# Design review: an antibody Fv against a DUF2285 protein

The target is a DUF2285 domain-containing protein from Hyphomicrobiales.

Target sequence: MPKQPNSHIANAAPTSSVPTGYDEDRMLTYIRLLDASAEGTDWREVARIVLHIDPEREPERAFRAWATHLARARWMTRKRNELRQLHDEWWG

Starting Fv, with heavy (HC) and light (LC) chains each numbered sequentially: VH: QVQLVQSGAEVKKPGASVKVSCKASGYTFTADQANWVRQATGQGLEWMGWIYMVIGLTGYAQKFQGRVTMTRNTSISTAYMELSSLRSEDTAVYYCARNNGDDDEYELYYWGQGTTVTVSS VL: QSVLTQPPSVSAAPGQKVTISCSGSSSNIGSLFVSWYQQLPGTAPKLLIYDDDDRPSGIPDRFSGSKSGTSATLGITGLQTGDEADYYCGTDEDVGSTYRVFGGGTKLTVL

Co-folded model of the target and the binder:
């Protein structure tokens, strides 16, 4: 599958009831968030490594970005089998 | 399983403040967000604000901005809502509500039993 | 006044079907997730429907949600006397807002 660039991460994920262009550009980010969650990785490390937000310099921004994008990734998995399929292809 | 237990009923005079607590048991997730919703007798539900328990970040409904303060004590899994400059119109049942685990897909899933606050002279 | 409009009351006999509407705008219902809550007399609200049409575990499939344009609908089939309650729709206030709003509520009477 094509590699997507790590785009700028908004301070909070979209709240739209349908997927957006923002979501489509960040499918790999969403997959990485789901993997980190399944492994029980500390949110600070996820924000630093996956979202590229320094949790020591910007703890509130890092936490909100992590929490909202993880929730968005989970919603994408339930509503769109494409995210699960991309996850399998990416790590498979 | 998960239970939210709120502090007991309060009777206050106009101009006073009230602080309602909401203790969670069975909670073991990081993206914990507590919400506060009130309901006057015979009226509908009115959202007041939220607090992320881990980091303490808050968002308040504009109607309550300047009068409400939401805080937490993470060591005892307890959220607090303080409403100041009370008026008779603030007489209501105050509920806390929290999301369903780290999945966050069940916003306002767990609800406390409610705390009656009566404001009378 | 709520920005989400519900009928004040609806009624039907046991075993029948009812729908409860929730009307909003393109900036809320038209773009954002809708949830539904049941409040039995003297109790806290209980989540029935989230993400427009999904049911939490333990909610029977005779409760359903749907959305068309700027209007959302809660459907209840096989009405039981225990369904007599107040029902509220909820959503975020506006796109990008994390502030929640509720409809005014609908009282369901099961005759």
């Amino acid at each position: 599958m094509p590699k997507q660039p790590n785009s700028h991460i908004a301070n909070a994920a979209p709240t739209s009831s349908v997927p957006t262009g923002y979501d489509e550009d960040r499918m790999l980010t969403y997959i990485r968030l789901l993997d980190a969650s399944a492994e029980g990785t500390d949110w600070r490390e996820v924000a630093r490594i996956v979202l590229h937000i320094d949790p020591e310099r910007e703890p509130e921004r890092a936490f909100r970005a992590w929490a909202t994008h993880l929730a968005r990734a989970r919603w994408m998995t339930r509503k769109r089998n494409e995210l699960r399929q991309l996850h399998d292809e990416w790590w498979g | 399983q998960v239970q939210l237990v709120q502090s007991g009923a309060e009777v206050k005079k106009p101009g006073a403040s009230v602080k309602v607590s909401c203790k969670a048991s069975g909670y073991t997730f990081t993206a914990d967000q507590a919400n506060w919703v009130r309901q006057a007798t015979g009226q509908g539900l009115e959202w007041m604000g939220w607090i992320y328990m881990v980091i303490g970040l808050t968002g308040y409904a504009q109607k309550f901005q300047g009068r409400v303060t939401m805080t937490r004590n993470t060591s005892i899994s307890t959220a607090y809502m303080e409403l100041s400059s009370l008026r008779s119109e603030d007489t209501a049942v105050y509920y806390c509500a929290r999301n369903n685990g780290d999945d966050d897909e069940y916003e306002l899933y767990y609800w406390g039993q409610g705390t009656t606050v009566t404001v009378s002279s | 006044q709520s920005v989400l409009t519900q009928p004040p009351s609806v009624s039907a006999a046991p075993g029948q079907k009812v729908t409860i509407s929730c009307s909003g705008s393109s900036s809320n219902i038209g773009s954002l997730f809708v949830s539904w809550y049941q409040q039995l007399p003297g109790t806290a609200p209980k989540l029935l429907i989230y993400d427009d049409d999904d049911r939490p575990s333990g909610i029977p499939d005779r409760f359903s949600g749907s959305k068309s344009g700027t209007s959302a609908t809660l459907g209840i089939t096989g009405l039981q006397t225990g369904d007599e309650a107040d029902y509220y729709c909820g959503t975020d206030e506006d796109v990008g807002s994390t502030y929640r709003v509720f409809g005014g509520g609908t009282k369901l009477t099961v005759l």

Every structure and outcome here comes from prediction, with no measured affinity behind it.

## CDR-H2, CDR-L3 and target F63 and T15

The first candidate makes four replacements: HC Y to F at position 52 and V to T at 54, and LC L to I at 32 and Y to F at 50. Both HC residues rest on target F63, and Y52 also on target A67. LC L32 meets target T15, while LC Y50 grazes target R78. Binding-wise, the variant is predicted to be severely impaired. The model cannot place it confidently, so which of these conservative changes matters is unclear.

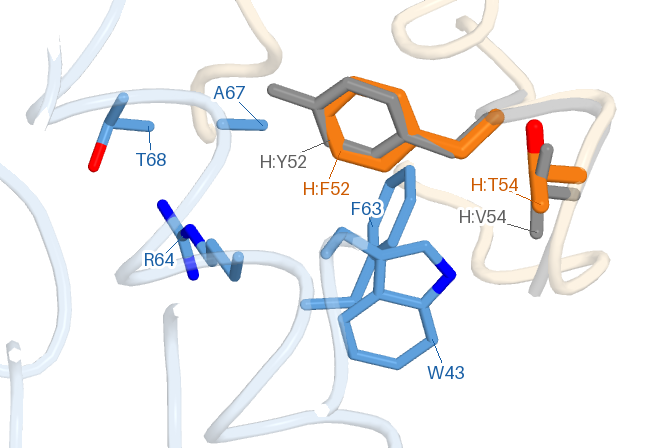
HC Y to F at 52 and V to T at 54 near target F63 and A67, with old side chains gray, new ones orange and target residues blue. Throughout, dashed lines are the polar contacts of just the one model drawn; a bond that most other predictions lack is treated as absent in the text.

Next come HC V to E at position 54, against target F63, and HC G to E at 101, which has no stable contact. Note on this pair: predicted binding drops sharply. No reliable pose emerges to show why, and the starting design remains the parent sequence.

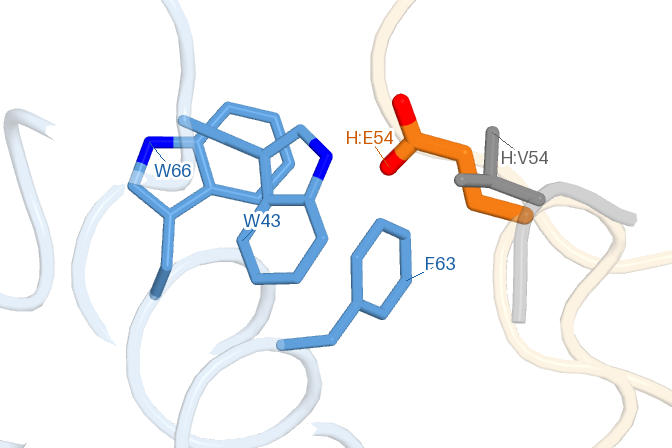
HC V to E at 54, overlaid on the earlier pose near target W43, F63 and W66.

The same two replacements are now joined by LC D to L at position 92, where the aspartate brushes target T15. From what the model says, the trio likely enhances binding, and it becomes the parent sequence. HC E54 lies against target F63 and HC E101 skims target R74. LC D54 gains a salt bridge to target R78, while HC D102 loses its hydrogen bond to target R74. Only LC L92 separates this candidate from the previous one, so it accounts for the rescue. Its own contact stays marginal, which suggests a benefit from shedding charge or settling CDR-L3.

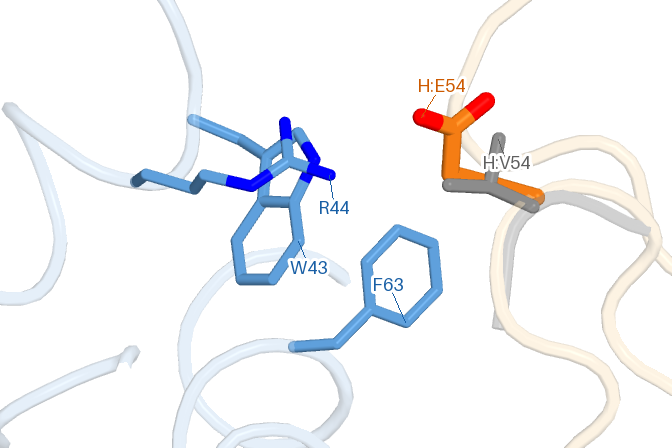
HC V to E at 54 beside target W43, R44 and F63.

Another candidate combines HC Y to L at position 52, HC I to N at 55 and LC L to T at 92. HC Y52 and I55 together cover target P59, E60, F63 and A67, and LC L92 just reaches target T15. Binding-wise, the prediction is much poorer. There is no dependable pose, but a polar asparagine may suit the ring of target F63 badly.

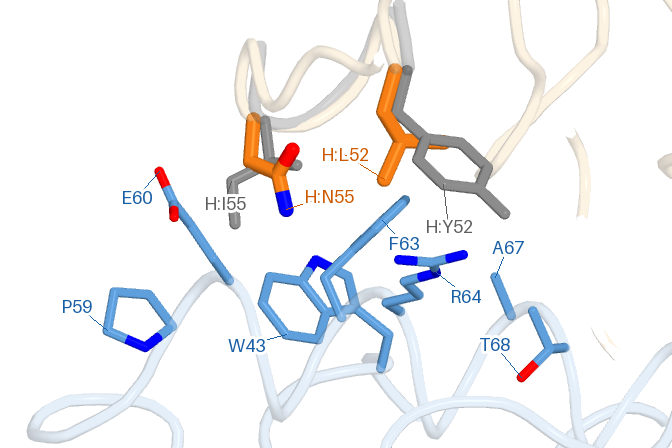
HC I to N at 55 and Y to L at 52, overlaid on the earlier pose near target P59, E60 and F63.

HC I to Y at position 55, on that same patch, is paired with HC W to Q at 50, which has no lasting target contact. Note on these two: computed binding falls steeply. The Fv finds no convincing placement. Tyrosine may be too bulky, or the tryptophan may support the loop from within.

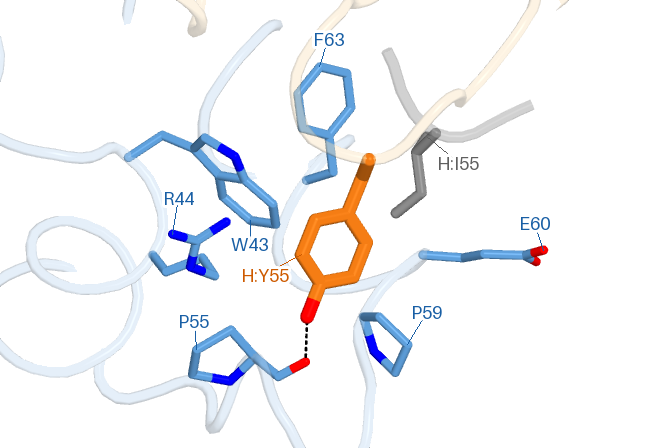
HC I to Y at 55 near target W43, P59, E60 and F63.

## The loops around target R74, W75 and R78

This candidate carries HC T to E at position 30, plus LC D to G at 51, D to I at 52 and D to P at 53. HC T30 touches target W43, F63 and W66. LC D51 and D53 form salt bridges with target R78 and K79, and LC D52 grazes target S17. The model suggests that the set greatly diminishes binding. The pose is uncertain, though removing two partners of a basic patch is a plausible cost.

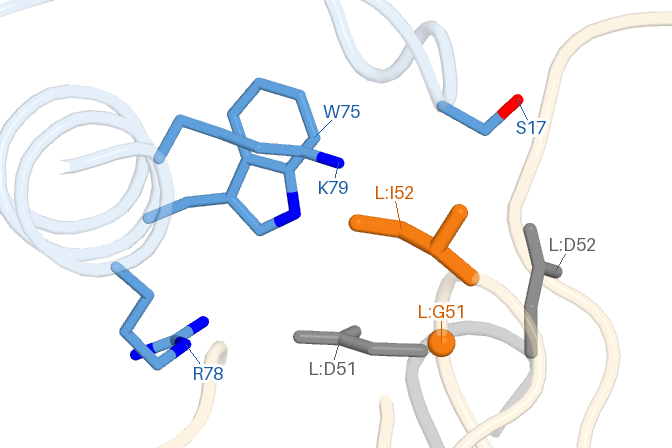
LC D to I at 52 and D to G at 51 near target S17, R78 and K79.

The next set is HC L to K at position 57 and D to Q at 104, with LC L to N at 32 and Y to D at 50. HC L57 lies along target E60 and R64, and HC D104 pairs with target R74. LC L32 contacts target T15, and LC Y50 brushes target R78. Binding-wise, the variant is modelled as heavily impaired. With no trustworthy pose, the loss of two packing leucines is only a suspected cause.

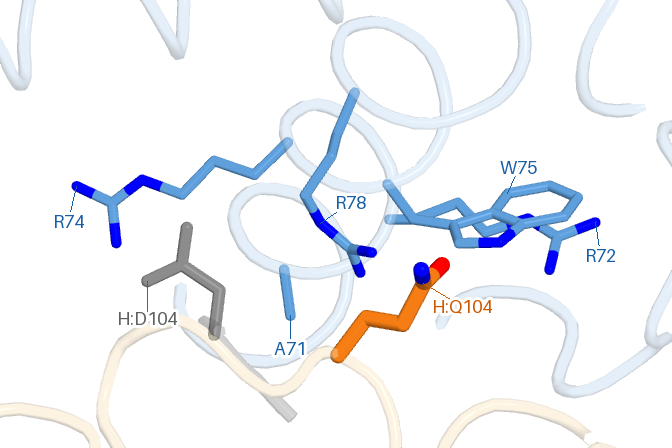
HC D to Q at 104, overlaid on the earlier pose near target A71, R74 and R78.

HC Y to V at position 106 and LC G to D at 96 alter residues with no regular target contact. Note on this pair: predicted binding goes up, and both enter the parent sequence. Neither new residue engages the target steadily, but neighbouring LC V95 gains a backbone hydrogen bond to target T15. The benefit may come through loop shape.

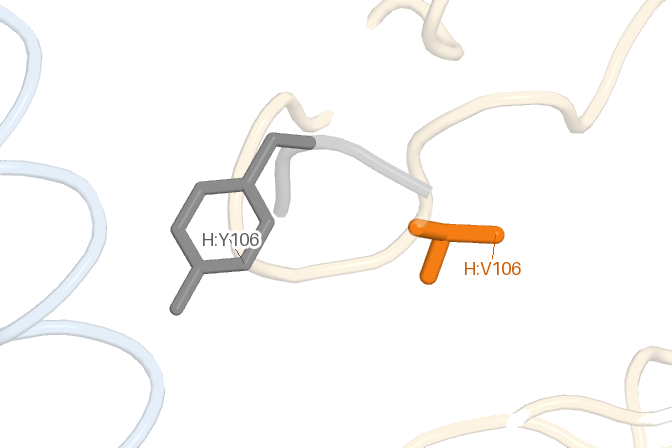
HC Y to V at 106, with the old binder overlaid on the new pose and no target residue close enough to draw.

HC L to W at position 57 arrives with LC F to W at 33 and S to D at 97. HC L57 meets target E60 and R64, LC F33 sits against target S16, S17 and W75, and LC S97 has no steady partner. From what the model says, binding likely weakens a great deal. No pose is credible, perhaps because tryptophan overfills one or both sites.

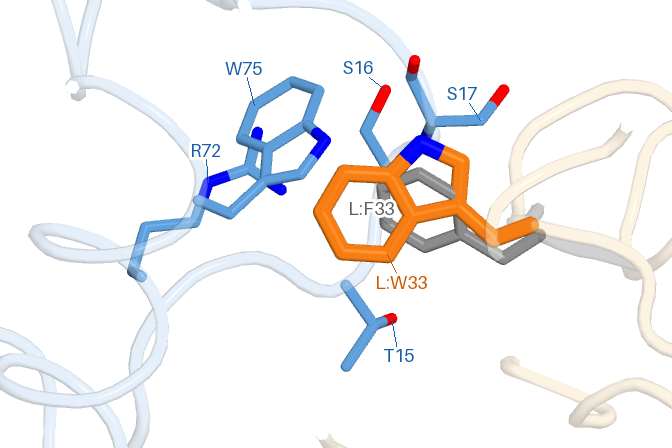
LC F to W at 33, overlaid on the earlier pose near target S16, S17 and W75.

The following candidate has HC M to P at position 53, N to S at 100 and D to L at 104, plus LC Y to T at 99. Only HC D104 holds the target, now through a salt bridge to its R78. Binding-wise, the variant is predicted to improve, and all four are kept. HC L104 settles onto target L70 and A71. Nonpolar contact may be worth more here than the charge pair, although the other replacements could contribute.

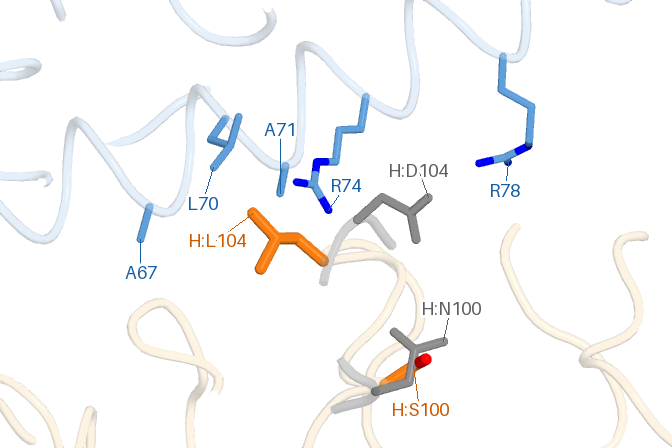
HC D to L at 104 and N to S at 100 near target L70, A71 and R78.

## The aromatic patch, the T15 loop and CDR-H3

Three HC replacements follow: T to L at position 30, A to V at 31 and Y to E at 52. The first two residues touch target W66, A31 also meets target A67, and Y52 leans on target F63. Note on the trio: expected binding goes far down. The complex is poorly defined, with crowding at target W66 or the lost aromatic ring as possible reasons.

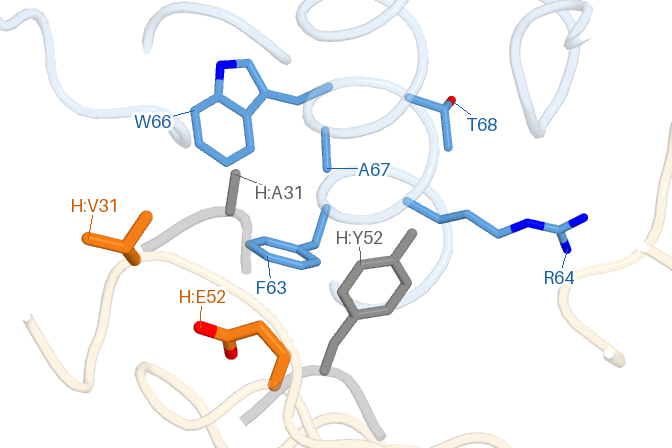
HC Y to E at 52 and A to V at 31 near target F63, W66 and A67.

HC Y to L at position 52 is then combined with LC L to I at 32 and D to Y at 52. The old residues touch target F63, T15 and, faintly, S17, respectively. The model indicates greatly diminished binding and offers no firm pose. Hydrophobicity alone may not be enough at HC 52 or LC 32, but the new LC tyrosine clouds that reading.

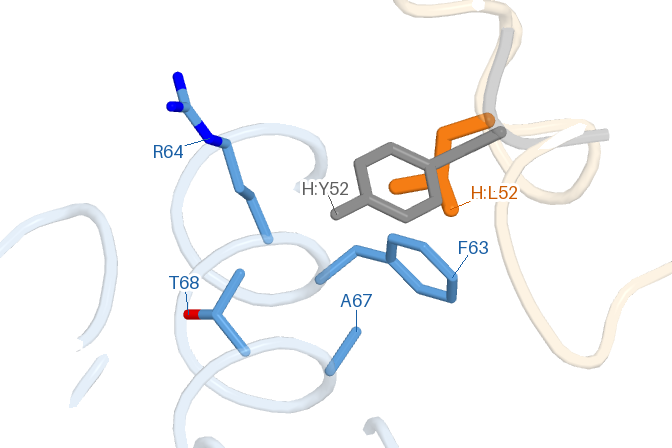
HC Y to L at 52, overlaid on the earlier pose near target F63, R64 and A67.

Next are HC L to N at position 104, LC S to A at 31 and LC L to I at 92. HC L104 covers target L70 and A71, LC S31 makes backbone hydrogen bonds with target S17, and LC L92 now rests on target T15. Binding-wise, the computed result is far worse. Placement is unreliable, and any of these anchors could be disturbed.

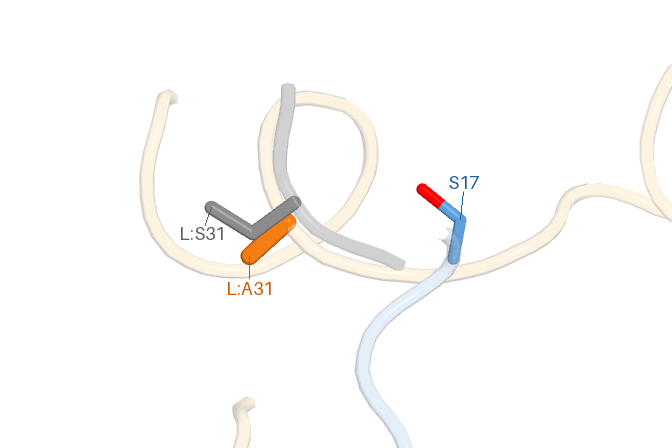
LC S to A at 31, overlaid on the earlier pose beside target S17.

HC D to T at position 103 and E to P at 105 replace two salt-bridge partners of target R78. With them comes LC G to E at 30, a site without stable contact. Note on this set: predicted binding rises, giving a new parent sequence. The new residues touch the target lightly at most, but HC E101 now lies against target R74, adding a salt bridge and a backbone hydrogen bond. Proline may stiffen CDR-H3 in a helpful shape, though no candidate isolates it.

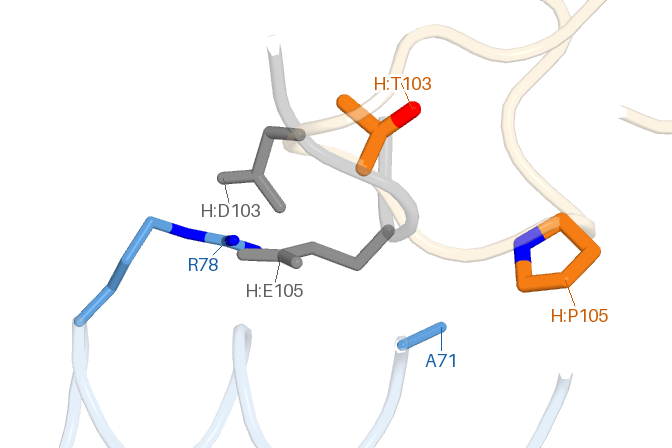
HC E to P at 105 and D to T at 103 near target A71 and R78, with the old binder overlaid on the new pose.

## CDR-L1 and CDR-H2 packing sites

LC L to D at position 32 and V to W at 95 both face target T15, which the leucine contacts and the valine only skims. From what the model says, the pair likely diminishes binding severely. LC D32 hydrogen bonds to target T15, and LC W95 remains peripheral. However, LC S31 loses a hydrogen bond to target S17, and HC E54 stops packing against target W43. The polar contact seems a poor substitute for leucine's fit.

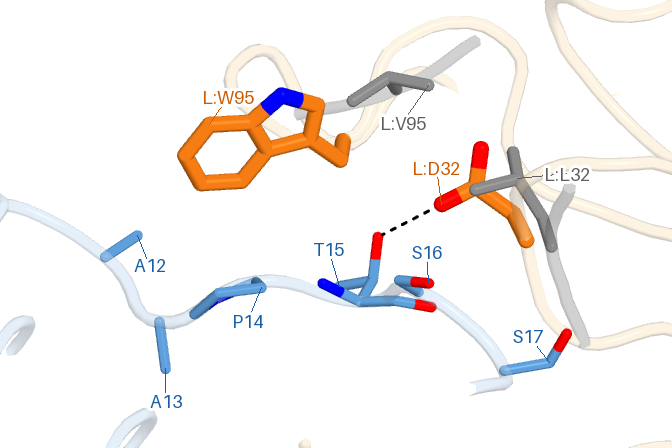
LC L to D at 32 and V to W at 95 near target P14, T15 and S17.

Another candidate brings HC A to Y at position 31, HC E to I at 54 and LC F to L at 33. HC A31 touches target W66 and A67, HC E54 meets target F63 and hydrogen bonds to target W43, and LC F33 spans target S16, S17 and W75. Binding-wise, it is predicted to be impaired. HC Y31 trades target A67 for F63, HC I54 keeps only target F63, and LC L33 loses target S16. HC T30 also leaves target W66, and LC K67 loses its hydrogen bond to target S17. These scattered losses probably add up.

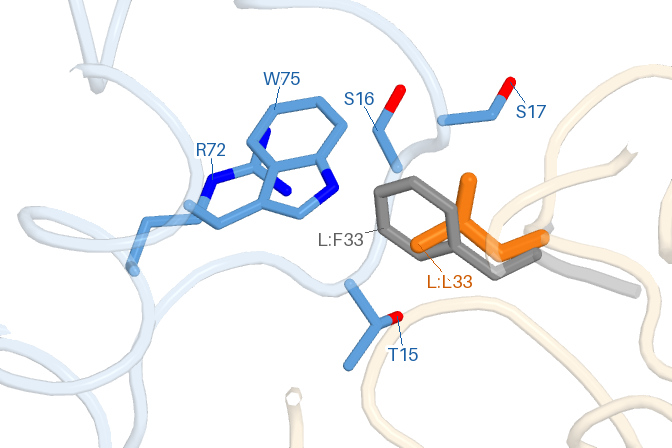
LC F to L at 33 near target S16, S17 and W75.

HC F to Y at position 29 and L to G at 57 accompany LC R to I at 100. HC F29 grazes target R74, HC L57 covers target E60 and R64, and LC R100 has no consistent contact. Note on these three: modelled binding goes down. HC Y29 gains a hydrogen bond to target R74 as HC E101 loses one, and HC G57 scarcely reaches target E60. New contacts from HC Y52 to target R64 and LC D54 to target R78 apparently fail to offset the losses.

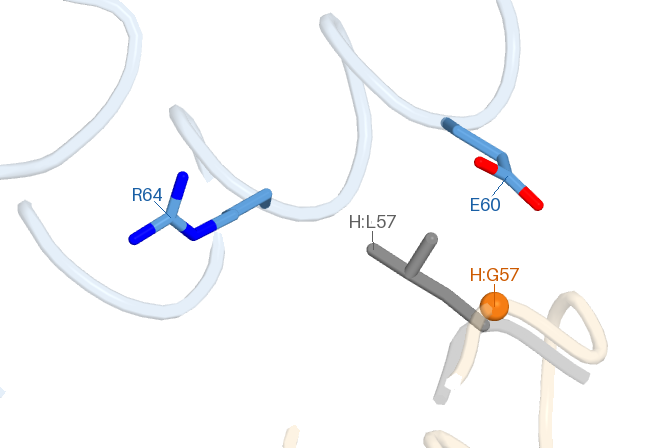
HC L to G at 57 beside target E60 and R64.

HC Y to A at position 52 and L to M at 104 are tried with LC D to N at 53. The HC residues touch target F63 and A71, respectively, while LC D53 no longer has a steady partner. The model points to much weaker binding. HC M104 extends to target R72 and W75, LC N53 hydrogen bonds to target K79, and HC A52 still touches target F63. Yet HC I55 loses target P59 and HC L57 loses target R64, suggesting that the tyrosine helps position its neighbours.

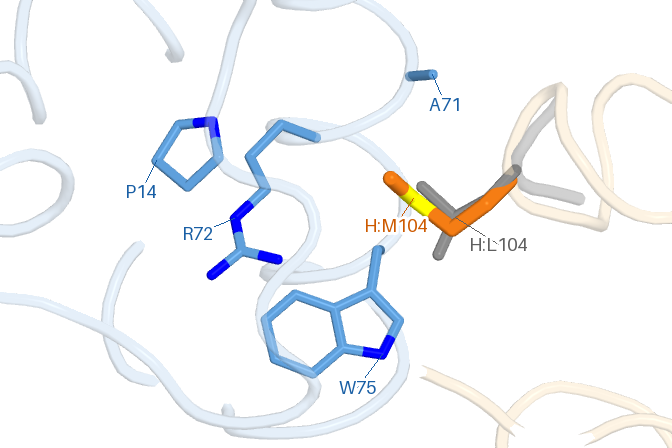
HC L to M at 104 near target A71, R72 and W75.

## The whole interface

The best design is the parent sequence formed when HC T103, HC P105 and LC E30 are added, and it is predicted to bind far better than the start, in a confident pose. It also carries HC P53, E54, S100, E101, L104 and V106, and LC L92, D96 and T99.

Final sequence: VH: QVQLVQSGAEVKKPGASVKVSCKASGYTFTADQANWVRQATGQGLEWMGWIYPEIGLTGYAQKFQGRVTMTRNTSISTAYMELSSLRSEDTAVYYCARNSEDTLPVELYYWGQGTTVTVSS VL: QSVLTQPPSVSAAPGQKVTISCSGSSSNIESLFVSWYQQLPGTAPKLLIYDDDDRPSGIPDRFSGSKSGTSATLGITGLQTGDEADYYCGTLEDVDSTTRVFGGGTKLTVL

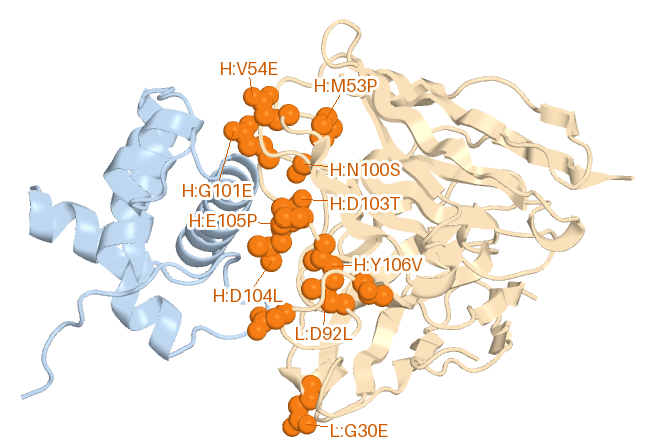
The final complex, with the target pale blue, the binder pale orange and side chains that differ from the start as orange spheres.

Around target F63, the predictions favor tyrosine at HC 52, medium aliphatic residues at HC 55 and 57, and a glutamate at HC 54 that can hydrogen bond to target W43. Small residues at HC 30 and 31 suit target W66. Along target T15 to S17, they favor LC S31 for hydrogen bonding and LC L32, F33 and L92 for packing. Leucine over aspartate at LC 92 is the only preference isolated; the others are inferred from grouped replacements.

On the basic helix, placement of charge appears to matter more than quantity: HC E101 pairs with target R74, LC D51 with target R78, and nonpolar HC L104 covers target A71. The predictions argue against replacing HC Y52 or LC L32, even conservatively, against resizing LC F33, and against polar or much larger residues at HC 55 and 57 or glycine at HC 57. They leave the most room for change in CDR-H3 and CDR-L3, including positions that hardly contact the target.